The target is an HTH hxlR-type domain-containing protein from Actinomycetes.

Target sequence: MTTARTYGDPCAAARALDLVGERWALMIVRDLLFGPKRYSDLQAGLPNASPTVLSQRLRDLEEGGVIRRRKLGPPARAWVYELTEWGRDLEPILVHLGRWGRRSPAKEPAKPLGTDSLMLALKSHVEPARLGDLDATFLVDVDGDVFTLRASGGELAIRRGEPDRWDAALRAGPAVLMGLVIDGTPPGEFGERLEVTGDRRTLQRLLDALAAG

Starting minibinder: STEKFKLKVTKEIYEKFKKEFPKHYNKMIELNPKELDKLLGLLEKAKGESEDDELSENIFKAIEFLRKGIKKGKKIYFKVGEGGKLEFETRD

Computed backbone of the complex, before any changes:
């Protein structure tokens, strides 16, 4: 039995849309870019997706080879969803989709971004040429949701989890990080709402690589 | 035609469904769309949070049973049954 409707079009882009073009499908991929999640974590990040629709999208993406289920070992012992190797190839596509969408004339919703969306926005706003020869590891803590950012070779890699070592750390709430990444607000304007430790010059190089707006 | 699926669960899960679906206690009743959304959400949560691999797999099978019925346009019936079982039926 077919799992989803298709365009019946042999074009590779159309075949990709047959797999990820349904409502919520790429939003699920987005929310898995930086690490695996339980069903309830995915649902919490997509509150407007009904459980029936979310369940079906997860099944379709799994059958299509974009995501897989994995049992976490002790102590967690829970089932999570994660991107397959092929599913991870959607990351640069989502980064470019975000860059394109930033120019949208539509009204911007007055809601804060979730932390996965913030990390994707950060990747979308970084200009590789402006990273230069930066070779550093950063800890970014967004209200306890901790990410490793690795800048090297003109690229920025992001993963959920604490790094073994870091050159600088940034701790802030989501609104402060939105201000830094999206609005280009100078770090000094946040006062105590922004905690920076370690090599401040190295962190500033990362912030200088962000494109405003 | 009528297809049936019975899911044995833990006492904790059973009592949760009994509380959330009081009309379905010992009664096989059709779920409306809102109730079906609630049922699937609770099953998905229970599957993901179960430390028992066999239970998690059986919940997955129950979800797949329901999903197939939904795709075929069948009516979905649910009962919080006896013996710690959740009972599902799909009917034309």
């Amino acid at each position: 039995m077919t799992t989803a409707r298709t365009y019946g079009d042999p074009c590779a882009a159309a075949r990709a849309l047959d797999l990820v073009g349904e409502r919520w499908a790429l939003m699920i991929v987005r929310d898995l870019l930086f690490g695996p999640k339980r069903y309830s974590d995915l649902q919490a990040g997509l509150p407007n997706a009904s459980p029936t629709v979310l369940s079906q999208r997860l099944r379709d993406l799994e059958e299509g080879g974009v995501i897989r289920r994995r049992k976490l070992g002790p102590p967690a012992r829970a089932w999570v969803y994660e991107l397959t190797e092929w599913g991870r190839d959607l990351e640069p596509i989502l980064v470019h989709l975000g860059r394109w969408g930033r120019r949208s004339p539509a009204k911007e919703p007055a809601k804060p971004l979730g932390t996965d969306s913030l990390m994707l926005a950060l990747k979308s706003h970084v200009e590789p040429a402006r990273l230069g020869d930066l070779d550093a590891t950063f800890l970014v803590d967004v209200d306890g949701d901790v990410f490793t950012l690795r800048a090297s070779g003109g690229e920025l890699a992001i993963r959920r989890g604490e790094p073994d070592r870091w050159d600088a750390a940034l701790r802030a709430g989501p609104a402060v990080l939105m201000g830094l990444v999206i609005d280009g607000t100078p770090p000094g304007e946040f006062g105590e709402r922004l905690e920076v430790t370690g090599d401040r010059r190295t962190l500033q190089r990362l912030l200088d690589a962000l494109a405003a707006g | 035609s009528t297809e049936k699926f019975k899911l044995k669960v833990t006492k904790e899960i059973y009592e949760k469904f009994k509380k959330e679906f009081p009309k379905h206690y010992n009664k096989m009743i059709e779920l409306n769309p809102k109730e079906l959304d609630k049922l699937l959400g609770l099953l998905e949560k229970a599957k993901g949070e179960s430390e028992d691999d066999e239970l998690s797999e059986n919940i997955f099978k129950a979800i797949e049973f329901l999903r197939k019925g939904i795709k075929k346009g069948k009516k979905i019936y649910f009962k919080v049954g006896e013996g710690g079982k959740l009972e599902f039926e799909t009917r034309d």

All structures and effects on binding here come from computed models of the complex, and none is measured.

## Mutant 1: E44W

If E44W is engineered into the starting binder, the target is predicted to find it a far looser partner. Binder E44, on helix 2, lies against target Y39 and S55 and hydrogen bonds to the serine. The tryptophan mutant cannot be placed reliably on the target, so there are no new contacts to explain the loss. The starting design remains the current lead.

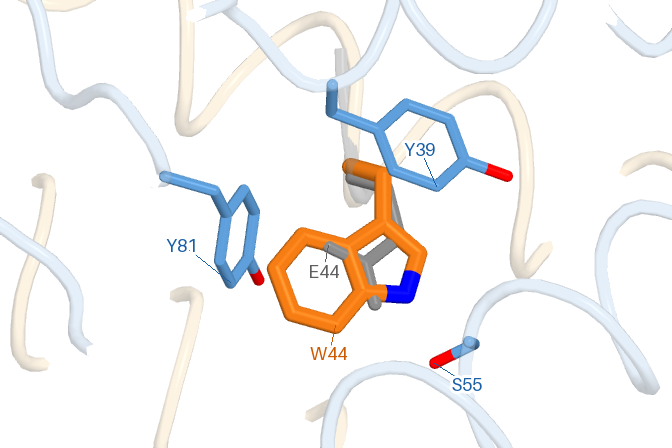
E44W laid onto the earlier design's pose, with the old side chain in gray, the new one in orange and target Y39, S55 and Y81 in blue. These views use one predicted model apiece and draw its polar contacts as dashes; the text counts only contacts that most of the models share.

## Mutant 2: G48E

With G48E, predicted affinity stays about where it was. Binder G48, also on helix 2, makes a main-chain hydrogen bond to the backbone of target W79. Glutamate instead rests against target R38 and hydrogen bonds to the S40 side chain and the backbone of Y39 and S40. This looks like an even trade, and the substitution is not kept.

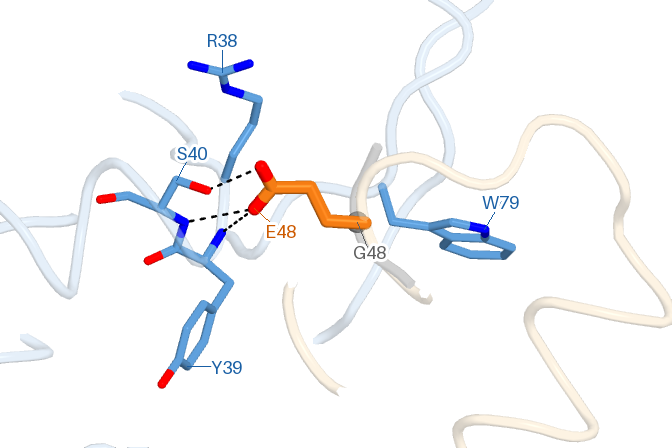
G48E with target R38, Y39, S40 and W79.

## Mutant 3: D37F

If you make D37F, modelled binding goes down sharply. Binder D37, on helix 2, sits against target P51 and hydrogen bonds to both the backbone and side chain of T52. Phenylalanine cannot make those bonds and needs more room, which may be why no dependable complex emerges. The current lead keeps D37.

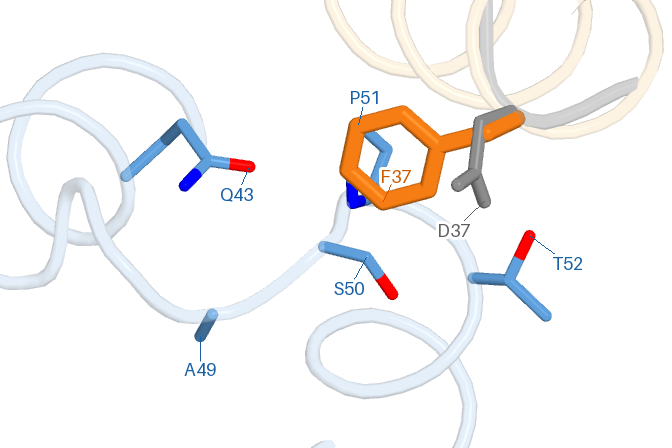
D37F laid onto the earlier design's pose, near target S50, P51 and T52.

## Mutant 4: G48I

G48I is predicted to make the binder a much looser partner, and it is dropped. The glycine's backbone bond to target W79 gives way to a complex with no well-defined arrangement. Since glutamate is tolerated here, the likely trouble is a branched, nonpolar side chain next to polar groups it cannot satisfy.

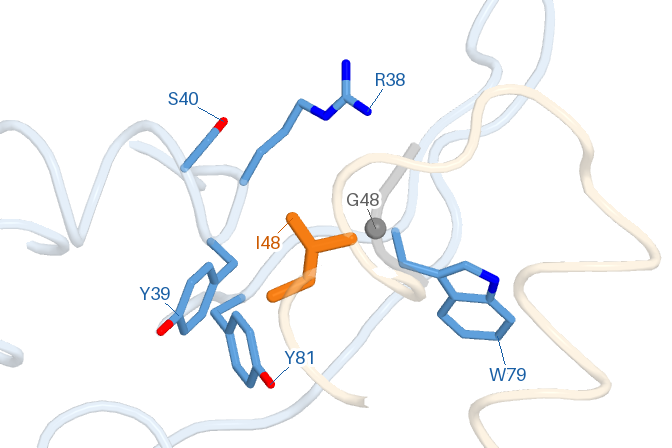
G48I with target R38, Y39, S40, W79 and Y81.

## Mutant 5: R67L

With R67L, computed affinity rises. Binder R67, on helix 3, presses against target R59, putting positive charges side by side. Leucine keeps contact with R59 and also reaches target S55, while binder F60 comes to rest on R59 too. The gain plausibly comes from removing repulsion while still covering the nonpolar stem of the target arginine. This mutant becomes the current lead.

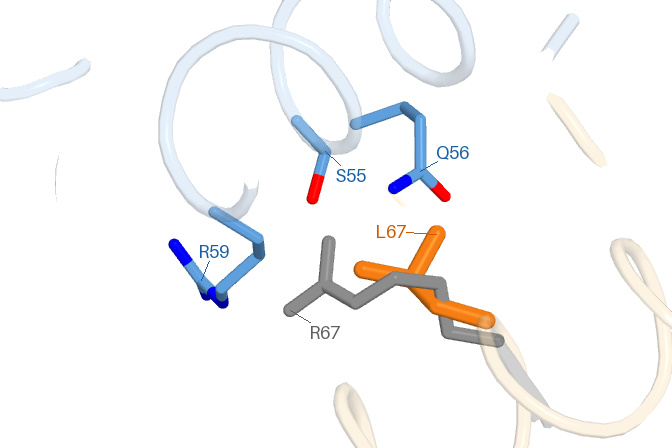
R67L with target S55, Q56 and R59.

## Mutant 6: G48W

If you add G48W to the current lead, predicted binding drops steeply. The model finds no convincing way to seat this mutant. As with isoleucine, a bulky hydrophobic group probably suits the polar edge of target Y39 and S40 poorly, and glycine stays.

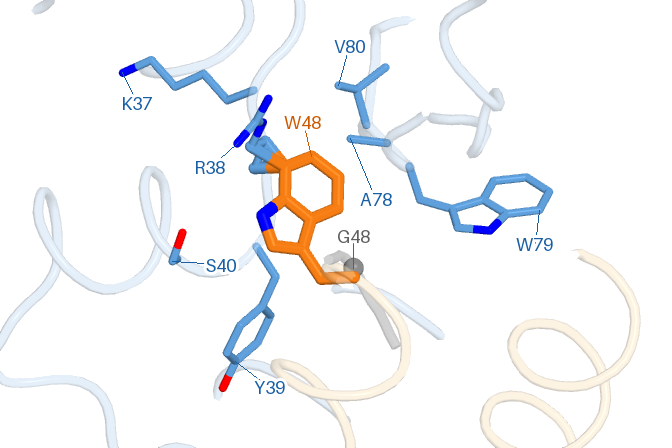
G48W with target residues including R38, Y39, S40 and W79.

## Mutant 7: E49M

With E49M engineered in, the target is expected to find the binder an essentially unchanged partner. Neither glutamate nor methionine at this helix 2 position touches the target consistently, so there seems little to gain or lose. The current lead stands.

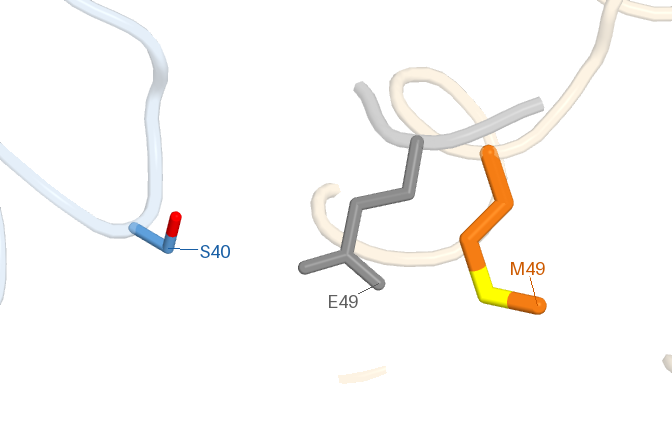
E49M with target S40.

## Mutant 8: L40Q

With L40Q, predicted affinity falls. Binder L40, on helix 2, leans on target T52, and glutamine touches both T52 and P51. Reaching further does not help, probably because a polar amide is a poorer match than leucine for the threonine methyl group and the proline ring. L40 is retained.

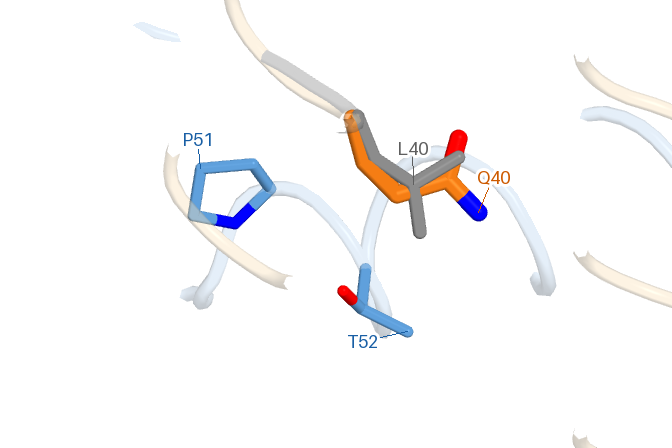
L40Q with target P51 and T52.

## Mutant 9: I63H

If you make I63H, computed binding goes down a long way. Binder I63, on helix 3, only grazes target S55 and R59, yet the histidine mutant has no reliable docked position. Such light contacts do not explain so large a loss, though isoleucine may help hold the binder's own helices together. The substitution is discarded.

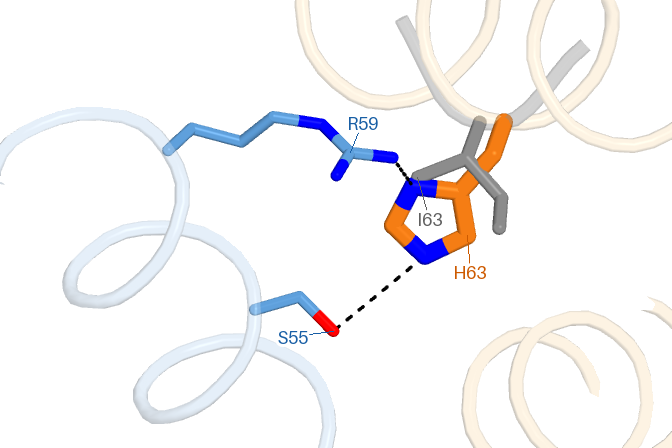
I63H with target S55 and R59.

## Mutant 10: D37A

D37A gives the target a looser partner in the prediction. Alanine still touches target P51 but gives up the aspartate's hydrogen bonds to T52. Because even a small replacement does worse, those bonds appear to matter in their own right. The current lead holds on to D37.

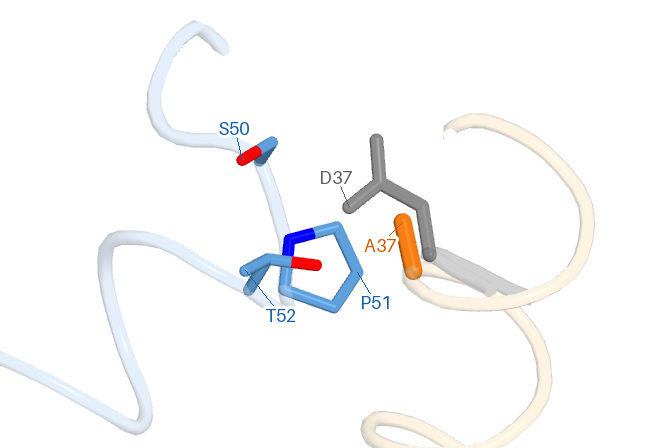
D37A with target S50, P51 and T52.

## Mutant 11: E44W

With E44W, now made on top of R67L, predicted affinity rises greatly. In the current lead, binder E44 contacts target Y39 and S55 and forms a salt bridge with R59. Tryptophan loses that bridge, keeps a hydrogen bond to S55 and lies against both Y39 and Y81. An indole seems well suited here, offering a broad face to the tyrosines and an NH for hydrogen bonding.

Elsewhere, binder D37 gains a hydrogen bond to target S50, while binder K47, E51 and S56 lose their contacts with target Y81, R77 and W79, respectively. Only R67L separates this design from mutant 1, so the effect of W44 depends on position 67, although the contacts do not show exactly how. The current lead is now E44W+R67L.

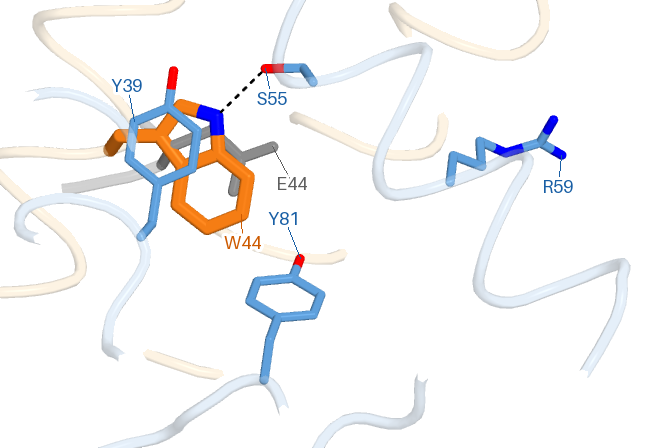
E44W with target Y39, S55, R59 and Y81.

## Mutant 12: D37Y

If you make D37Y, modelled binding goes down heavily. Binder D37 now hydrogen bonds to target S50 as well as T52, and with tyrosine the complex has no trustworthy arrangement. A hydroxyl at the end of a large ring apparently cannot stand in for a compact carboxylate. The current lead is unchanged.

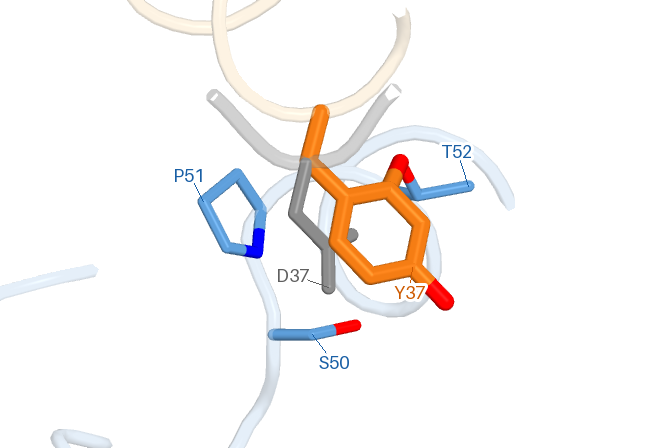
D37Y with target S50, P51 and T52.

## Mutant 13: K71M

If K71M is engineered into the binder, the target is predicted to hold it more loosely. Binder K71, on helix 3, forms salt bridges with target D60 and E63. Methionine exchanges them for contact with target T3 and R59, which seems too little to repay the lost charge pairing. The lysine stays.

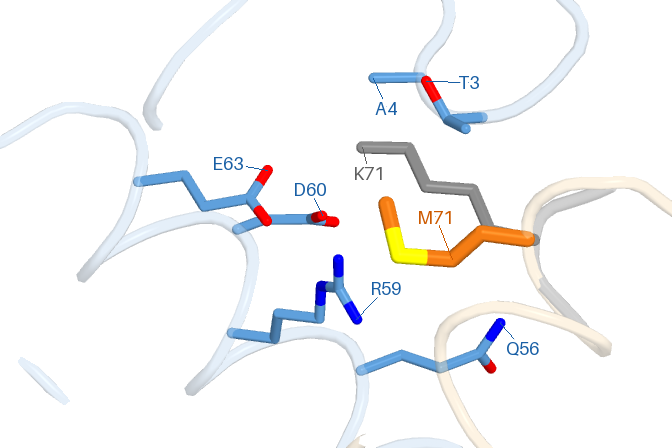
Binder K71M with target residues including T3, R59, D60 and E63.

## Mutant 14: S1M

With S1M, computed affinity stays roughly level. The binder's first residue sits in a loop and makes no lasting contact with the target as either serine or methionine. The substitution is not carried forward.

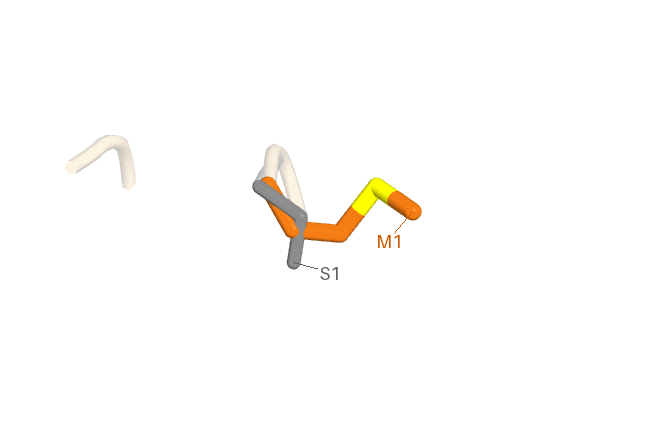
S1M, with no target residue close enough to be drawn.

## Mutant 15: G48E

If you make G48E in the E44W+R67L binder, predicted binding goes up. Here binder G48 has no persistent target contact. Glutamate settles against target S40 and hydrogen bonds to its side chain and to the backbone of Y39 and S40, while binder L67 loses contact with target Q56.

In mutant 2, the same hydrogen bonds come at the price of the backbone bond to target W79. That bond is already absent from this background, which may be why they now bring a net gain. G48E joins the current lead.

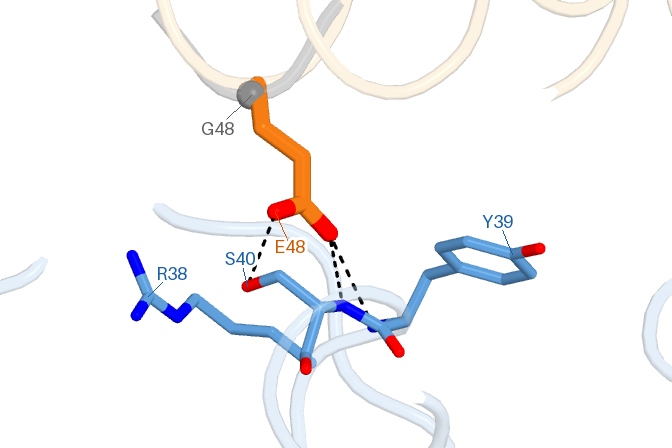
G48E with target R38, Y39 and S40.

## Mutant 16: D53S

D53S is expected to leave the binder about as tight a partner as before. Binder D53, on helix 3, forms a salt bridge with the target's K71, and serine hydrogen bonds to that same lysine. A neutral polar contact appears to serve about as well, and the current lead keeps D53.

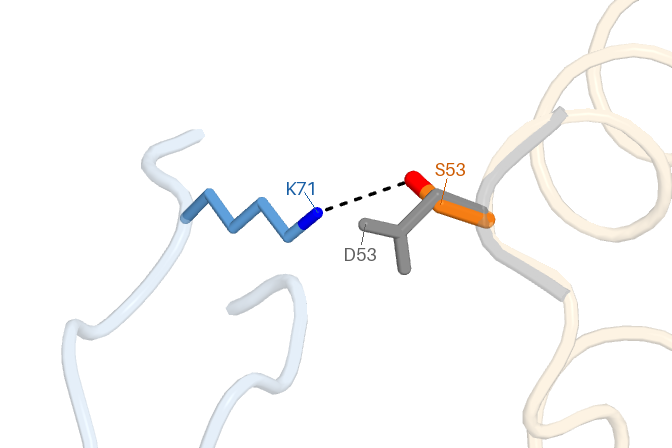
D53S with target K71.

## Mutant 17: E64S

With E64S, predicted affinity is about the same. Binder E64, on helix 3, forms a salt bridge with target R59 in the starting design, but in the current lead it only brushes that arginine, as does serine. There is apparently little left to lose, and the substitution is not kept.

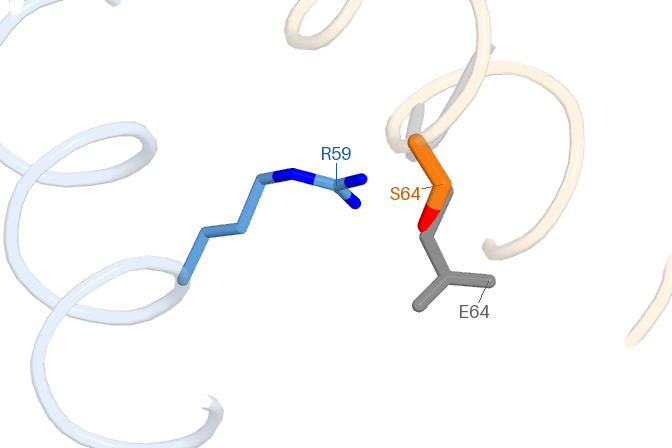
E64S with target R59.

## The resulting design

The best design overall is E44W+G48E+R67L, which has a confidently modelled interface and is predicted to bind far better than the start.

Final sequence: STEKFKLKVTKEIYEKFKKEFPKHYNKMIELNPKELDKLLGLLWKAKEESEDDELSENIFKAIEFLLKGIKKGKKIYFKVGEGGKLEFETRD

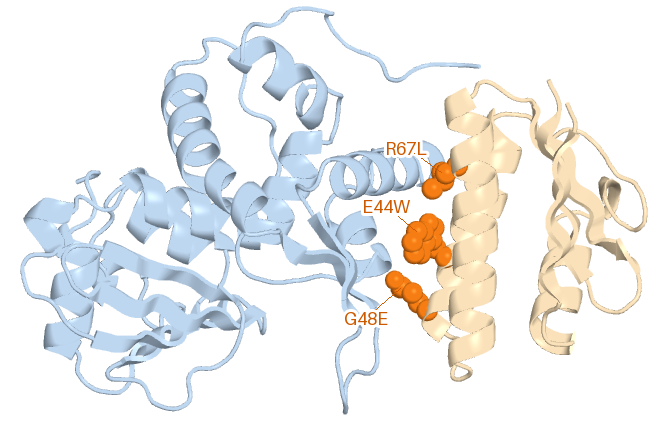
The whole final complex, with the target in pale blue, the binder in pale orange and the side chains changed by E44W+G48E+R67L as orange spheres.

## What this target wants from a binder

On binder helix 2, the predictions favor aspartate at 37 to hydrogen bond with target S50 and T52, and a nonpolar leucine at 40 against T52. They favor tryptophan at 44 against target Y39 and Y81 when binder position 67 is leucine, but not when it is arginine. With that pair in place, glutamate at 48 adds useful hydrogen bonds to target Y39 and S40.

On helix 3, they favor leucine at 67 beside target S55 and R59, lysine at 71 opposite target D60 and E63, and keeping isoleucine at 63 despite its light contact. Binder positions 1, 49, 53 and 64 tolerate the substitutions tried.

The models argue against aromatic residues or alanine at binder position 37, glutamine at 40, bulky hydrophobic side chains at 48, histidine at 63, a positive charge at 67 and loss of the charge at 71. They also favor retesting a substitution once its surroundings change, since both E44W and G48E help only in a later background.